# Designing a minibinder for a Flavobacteriales IPExxxVDY family protein

The binder covers a surface formed mainly by a short helix and the loop that follows it, on an IPExxxVDY family protein from Flavobacteriales. The helix displays aromatic rings and arginines, while the loop offers basic side chains and exposed backbone.

Target sequence, which may be one domain of the protein: MGAAKLTLELDYDYDFYLLGIRSDLADYRLVYFLNRDLEVRMKRSERDLLLEGLKGAAPTQYTYFEHEEADMDRDWFLASNRGSQLLPSADEGLFSGQEESYRTEYLLPELKTFDYLLVVHGLLGGHQEERLQTLVRNVPGVLAIKNVDPEQLKHRDHLLFLDQ

Starting binder, 88 residues long: MKKKRYFPSEEELDRFEEELAAMAFELERLRAQDPDDEILDRLLKRLFKIRDLVVQGAGGKEEIERLIEMLRRDIEEYEEEYRRRRRR

Computed backbone of the complex, before any changes:
């Protein structure tokens, strides 16, 4: 009964829309403007996005906001491109002179000059994409935007938001 | 969506953010002293809920102001009770 589930060679769907946003605004202020101008209702997710670190490093946490637009079959996300993890001290004793610091990790290192990532899963037509870019560029405090084709990114898997 | 969504003016938003940030700073300071206090956790959750209402345009101005005032008062009452318990 039910059709056998067809597994394609690529198990992922990367047809989401991605816009990098450069802005000095705090995330909650940016979301306020986006909700107002894009007429969506993003709110902070209850849990941060976690990416496992390499070789035993602590996971990196990234805040994000989300809104499900069920009647249009779309999901909206605004994620911070910067997370944090504590780097272990490399030295014993006092001889290094190096200070311990938190290291900034990027959700998409390919877009490290952008502070936020606006992601839309679901269908956006070409006119809707153009309108979205115009509205976001005009948000007070947004300094630059960049539309990026997710298929060209090494770390595009970070923006699937599947199990969060 | 069809209802009257209230989005604060920039001046109103600055005022709300200043008040909420001050309360968040105070609550985190108190939590550092008593990390397992469930009352502090509930106060912080209320603060984040107010922030969500503001950014979503989901609360009216008077409702947001009332929630902020109630939260401020409850934080002050917690601090007074905390000092009373720690006196001596």
């Amino acid at each position: 009964m039910g059709a056998a589930k067809l597994t394609l060679e690529l198990d992922y769907d990367y047809d989401f829309y991605l816009l990098g946003i450069r802005s000095d605004l705090a995330d909650y202020r940016l979301v306020y403007f986006l909700n107002r101008d894009l007429e969506v209702r993003m709110k902070r997710s209850e849990r941060d996005l976690l990416l496992e670190g390499l070789k035993g490093a602590a996971p990196t946490q990234y805040t994000y906001f989300e809104h499900e637009e069920a009647d249009m079959d779309r999901d909206w996300f605004l994620a911070s491109n910067r997370g944090s993890q504590l780097l272990p001290s490399a030295d014993e004793g006092l001889f290094s002179g190096q200070e311990e610091s938190y290291r900034t990790e990027y959700l998409l290192p390919e877009l490290k000059t952008f502070d936020y990532l606006l992601v839309v899963h679901g269908l956006l037509g070409g006119h809707q994409e153009e309108r979205l870019q115009t509205l976001v560029r005009n948000v007070p405090g947004v300094l630059a935007i960049k539309n990026v084709d997710p298929e060209q990114l090494k770390h595009r898997d970070h923006l699937l938001f599947l199990d969060q | 969506m069809k209802k009257k969504r209230y989005f604060p003016s920039e001046e109103e938003l600055d005022r709300f953010e200043e008040e909420l940030a001050a309360m968040a700073f105070e609550l985190e300071r108190l939590r550092a002293q008593d990390p397992d206090d469930e009352i502090l956790d509930r106060l912080l959750k209320r603060l984040f809920k107010i922030r969500d209402l503001v950014v979503q345009g989901a609360g009216g101005k008077e409702e947001i102001e009332r929630l902020i005032e109630m939260l401020r008062r409850d934080i002050e009452e917690y601090e007074e009770e905390y000092r009373r318990r720690r006196r001596r």

All structures and binding effects described here come from computation, and none from measurement at the bench.

The binder's N-terminal loop and first helix lie against the target helix, around R29, Y32 and F33. Its second helix reaches from target Y28 across to target loop residues R41, K43 and R44. Each variant mutates the binder and is compared with the baseline, the best design up to that point.

## 1. L13Q

L13Q ranks far worse than the starting design and is dropped. Binder L13, in the first helix, rests against target R29 and Y32, whereas the glutamine variant cannot be placed reliably on the target. Leucine suits an aromatic ring and the hydrocarbon stem of an arginine, and a polar amide is probably costly to bury there.

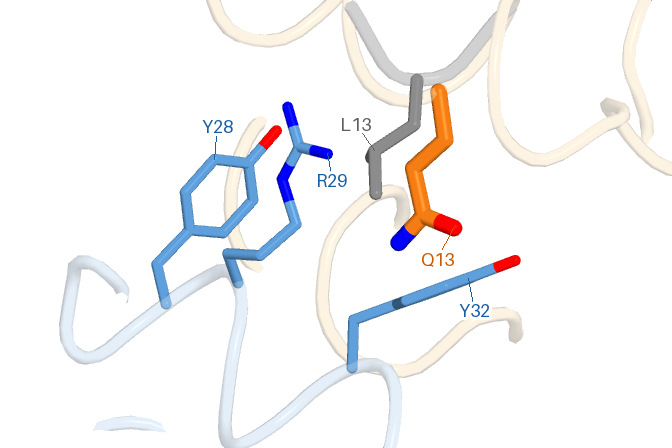
L13Q laid onto the earlier design's pose near target Y28, R29 and Y32, with the old side chain gray, the new one orange and target residues blue. Here and below, any dashes link polar atoms that lie close in one sampled model; the description keeps to bonds found in a majority of the models.

## 2. R51Q

R51Q leaves the ranking essentially unchanged, so the starting design remains the baseline. Binder R51, in the second helix, leans on target Y28. Glutamine keeps that contact and adds a hydrogen bond to target R44, which may make up for whatever the longer arginine provides.

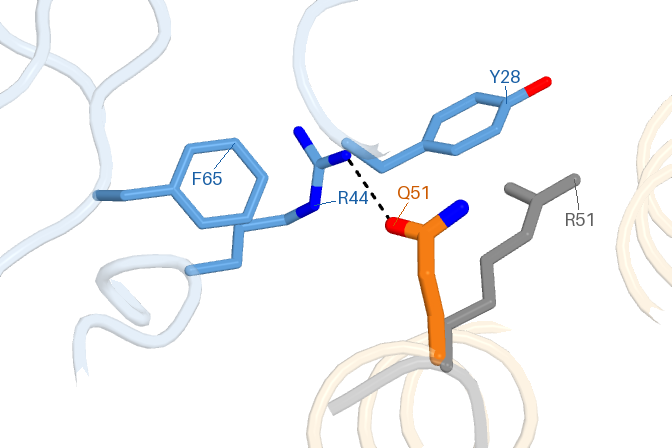
R51Q with target Y28, R44 and F65.

## 3. F48H

F48H brings a predicted gain and becomes the baseline. Binder F48, in the second helix, only grazes target R44, and histidine grazes both R44 and Y28. A smaller ring that can form hydrogen bonds may suit these polar neighbours, although such light contacts do not establish the cause.

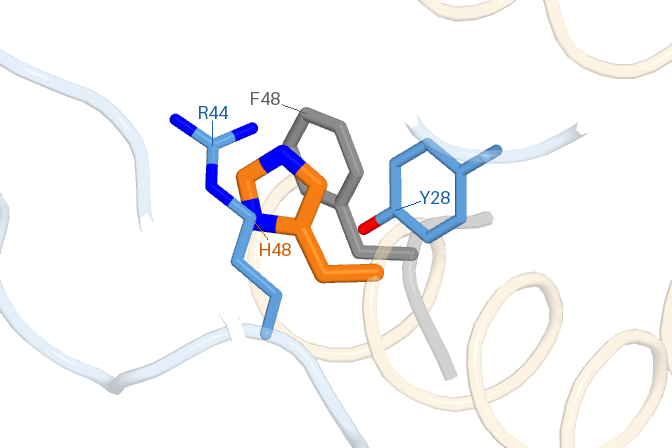
F48H beside target Y28 and R44.

## 4. R51Q

R51Q, now made alongside binder H48, gives a large predicted loss, and R51 stays. Both side chains touch target Y28, and in the variant binder E17 does too. This time glutamine gains no hydrogen bond to target R44. That missing compensation might explain the difference from variant 2. A mutation's effect can depend on the sequence around it.

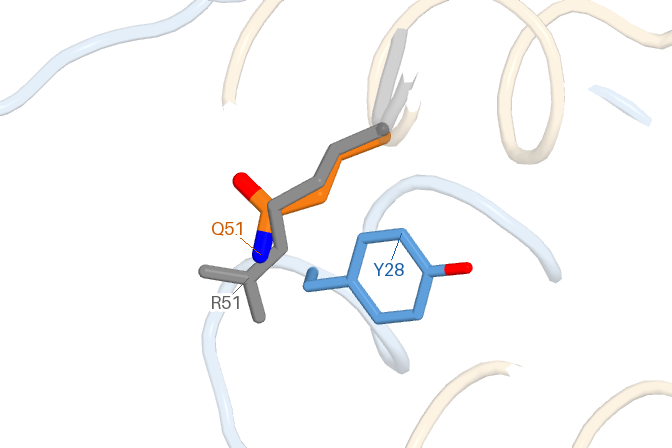
R51Q next to target Y28.

## 5. Q56T

With Q56T the design ranks far worse, and the baseline stands. Binder Q56, in the second helix, forms a hydrogen bond to the backbone of target R41 and lies against R41 and K43. Threonine preserves the packing but loses the bond, presumably because it is too short. In this baseline, that loss may contribute to the drop.

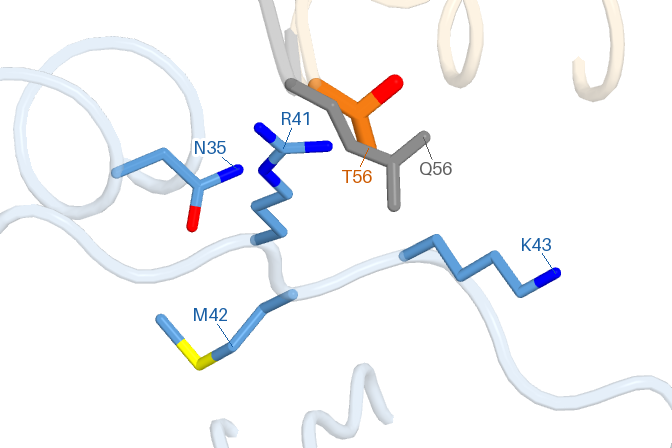
Q56T among target N35, R41, M42 and K43.

## 6. E10L

E10L ranks better and is carried forward with F48H. In the baseline, binder E10 of the first helix makes only glancing contact with target F33. Leucine settles against both Y32 and F33 of the target. The likely benefit is that a nonpolar side chain covers these rings, whereas a carboxylate prefers to stay in water.

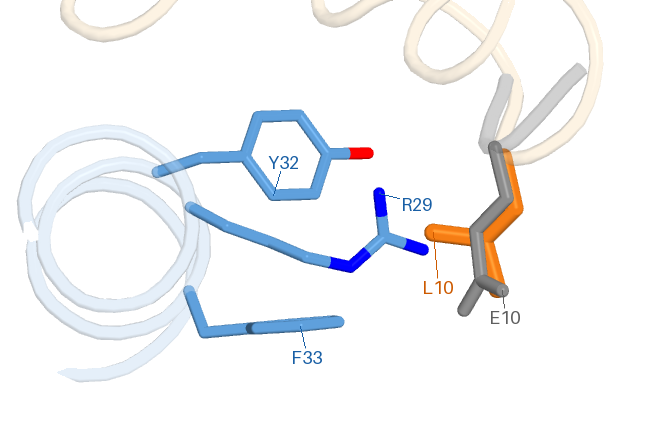
E10L with target R29, Y32 and F33.

## 7. L20F

L20F yields a predicted gain, making E10L+L20F+F48H the baseline. Neither residue at this first-helix position keeps in touch with the target, and a hydrogen bond that the preceding baseline makes from binder H48 to target R44 disappears. The contacts therefore do not explain the gain. The larger ring might improve packing within the binder itself.

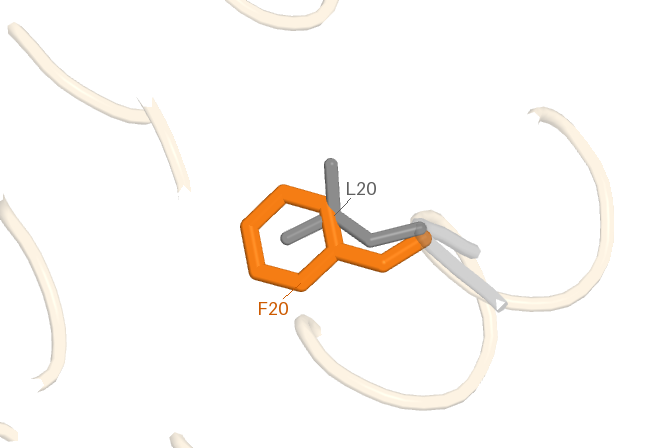
L20F, with no target residue near enough to draw.

## 8. R66A

R66A makes no real difference to the ranking and is not kept. Binder position 66 lies in the third helix, where neither arginine nor alanine engages the target consistently. That fits a side chain with little part in the interface.

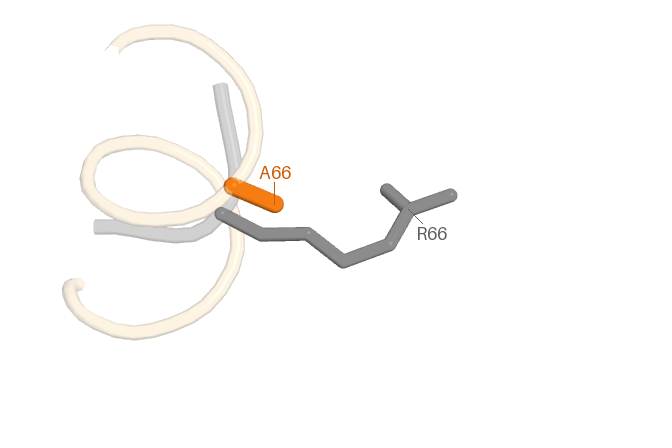
R66A, with no target residue within drawing distance.

## 9. Q56F

A large predicted loss follows from Q56F, so glutamine stays. Binder Q56 lies against target R41 and bonds to its backbone, but with phenylalanine no dependable bound arrangement emerges. The ring cannot make that hydrogen bond, and its rigid bulk may be hard to fit against the target loop.

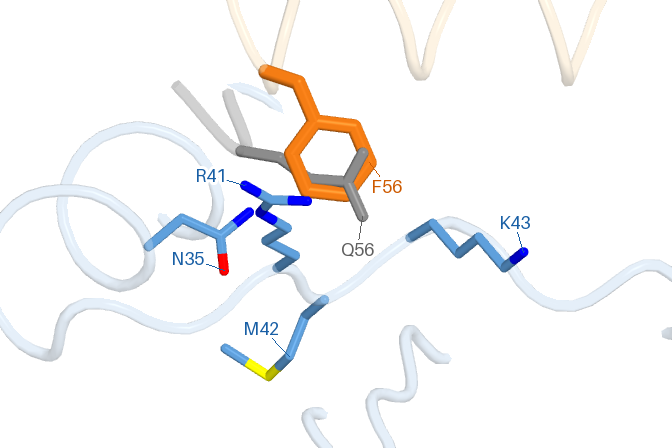
Q56F near target N35, R41, M42 and K43.

## 10. D52M

D52M ranks far worse and is discarded. Binder D52, in the second helix, rests against target K43 and forms hydrogen bonds to target Y28 and the backbone of R44. Methionine touches target K43, R44 and F65 but makes neither bond.

The effects spread. Binder L10 loses contact with target Y32, binder H48 leaves target R44, and binder Q56 shifts its packing from target R41 to K43. Aspartate's short polar links probably position the helix in a way that nonpolar contact cannot.

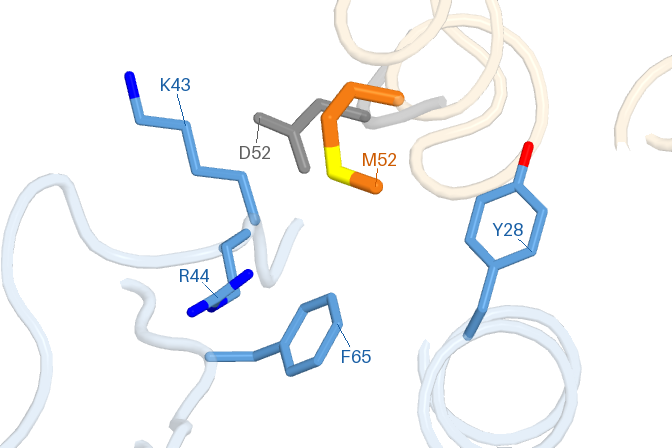
D52M with target Y28, K43, R44 and F65.

## 11. Q56T

On the present baseline, Q56T ranks about the same and is not adopted. Threonine again keeps contact with target R41 while giving up the hydrogen bond to its backbone. Since the same mutation is very costly in variant 5, that bond cannot be essential in every setting. Binder L10 and F20, acquired since then, may make the interface more tolerant, but their separate roles in this are untested.

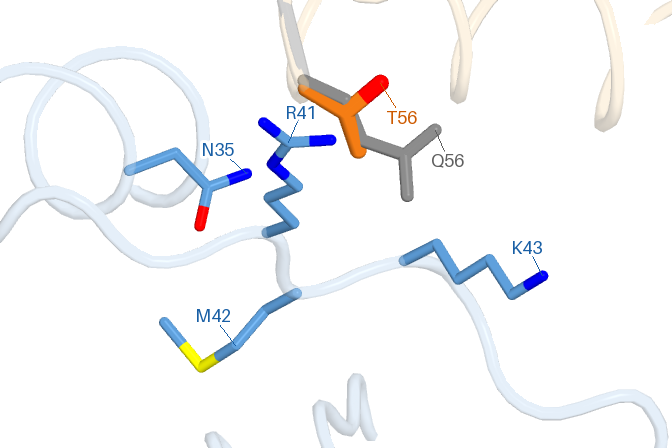
Q56T beside target N35, R41, M42 and K43.

## 12. R5H

R5H produces neither a predicted gain nor a loss, and R5 is retained. From the binder's N-terminal loop, R5 bonds to the backbone of target V40 and lies along target R41. Histidine loses the bond and merely brushes R41. These contacts may be worth little, or their loss may be offset by removing a positive charge from beside a target arginine.

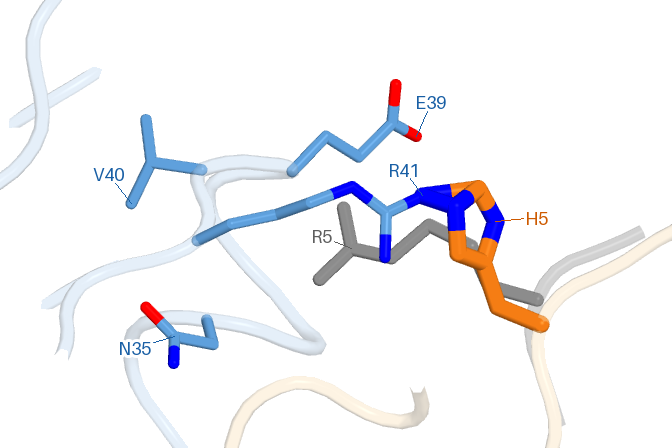
R5H with target N35, E39, V40 and R41.

## 13. D52E

D52E causes a large predicted loss, leaving the baseline as it is. Glutamate stays against target K43 and forms a salt bridge with it, but gives up the hydrogen bonds to target Y28 and the R44 backbone. Binder H48 also loses its packing with target R44. Because the charge is conserved, this result and D52M together suggest that aspartate's exact reach matters.

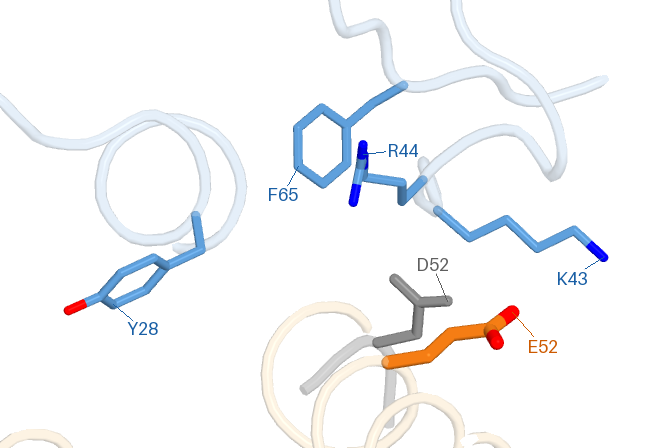
D52E among target Y28, K43, R44 and F65.

## 14. R31L

The ranking holds level with R31L, which is not carried forward. Binder position 31, in the first helix, has no lasting contact with the target as either arginine or leucine. Added hydrophobic surface apparently finds no partner there.

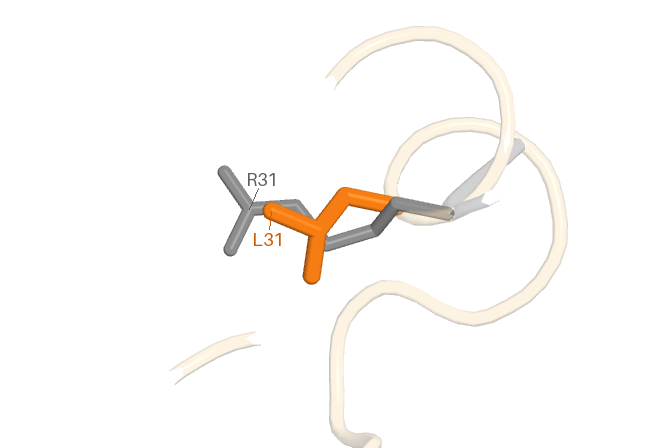
R31L, with no target residue close enough to show.

## 15. R5Q

R5Q ranks on a par with the baseline, so arginine remains. Glutamine still lies against target R41 but lacks the bond to the target V40 backbone, while binder Q56 picks up contact with target K43. As with histidine, the inference is that this loop position can do without its hydrogen bond.

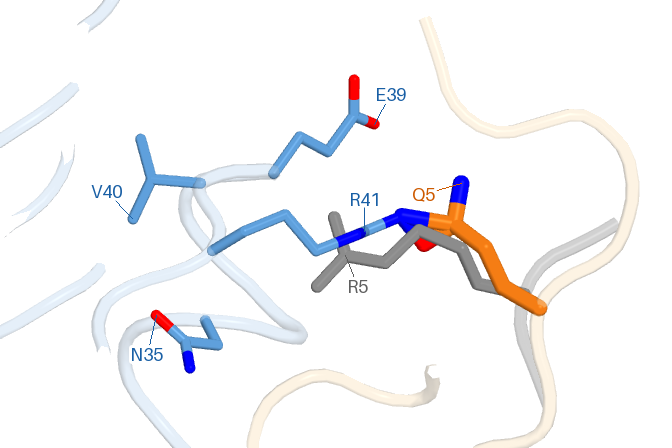
R5Q near target N35, E39, V40 and R41.

## 16. E17W

E17W ranks far worse and is set aside. Binder E17, in the first helix, lies against target R29 and forms a salt bridge with it. Tryptophan contacts target Y28 instead, and the tyrosine changes partners: it gains packing from binder L13 and a hydrogen bond from D14, but loses packing from binder R51 and its bond to D52. Binder H48 also parts from target R44. Both the lost charge pair and this rearrangement probably contribute.

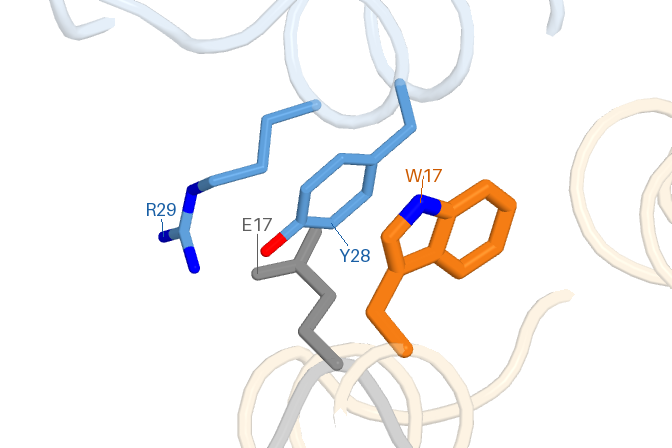
E17W with target Y28 and R29.

## 17. E17Y

E17Y gives a predicted loss, though a smaller one than E17W, and E17 stays. Tyrosine likewise trades the salt bridge with target R29 for contact with target Y28. Binder L13 and D14 again engage Y28 as binder R51 leaves it.

Binder R5 and H48 lose their packing with target R41 and R44 respectively, and binder R51 approaches the like charge of target R44. The bond from binder D52 to target Y28 survives, which may explain the milder loss. Neither aromatic residue appears to replace what glutamate supplies.

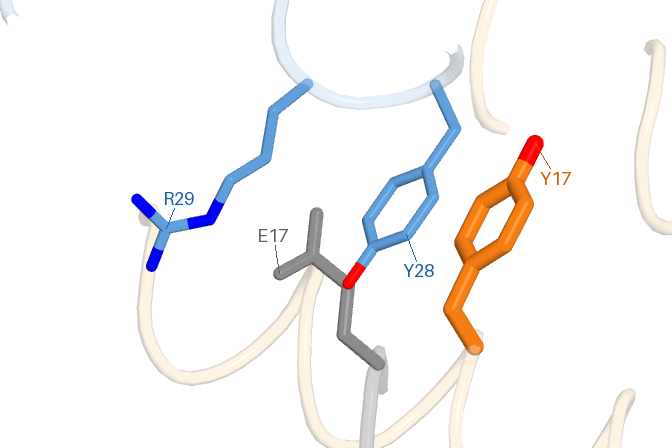
E17Y beside target Y28 and R29.

## The final design and what the target wants

The best design overall is E10L+L20F+F48H. It ranks far better than the start, and its interface is predicted with confidence.

Final sequence: MKKKRYFPSLEELDRFEEEFAAMAFELERLRAQDPDDEILDRLLKRLHKIRDLVVQGAGGKEEIERLIEMLRRDIEEYEEEYRRRRRR

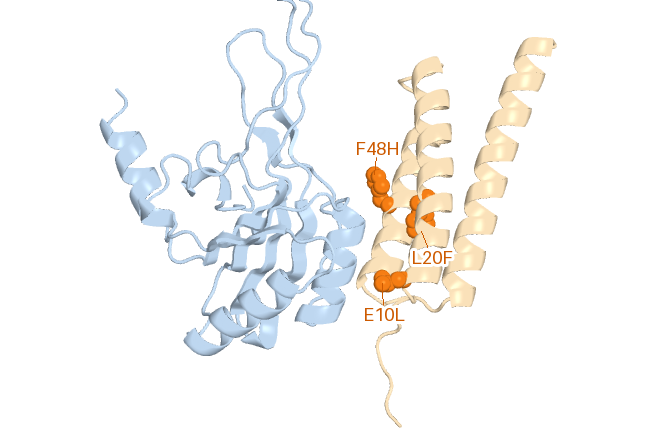
The whole final complex, with the target pale blue, the binder pale orange and the side chains changed by E10L+L20F+F48H as orange spheres.

Along the target helix, the predictions favor nonpolar cover with acidic residues alongside. Binder L10 and L13 cover target Y32 and its neighbours, while binder D14 and E17 pair with target R29. Binder F7, P8 and V55 also surround target Y32, although they, like D14, are never varied. Glutamine at binder position 13 and large aromatics at 17 are disfavored.

Toward the target loop, the predictions favor polar side chains of suitable length. Binder D52 links target Y28 to the backbone of R44, and neither methionine nor glutamate can stand in for it. Histidine is preferred to phenylalanine at binder position 48. Binder R51 and Q56 are the safer choices, since R51Q and Q56T are neutral in one setting and very costly in another, and phenylalanine at 56 is best avoided.

Binder positions 5, 31 and 66 tolerate the mutations tried, and phenylalanine is favored at 20 despite having no steady contact with the target. Overall, predicted binding is best served by covering the target's aromatic rings while preserving the charge pairing at its R29 and the close hydrogen bonding at its Y28 and R44 backbone.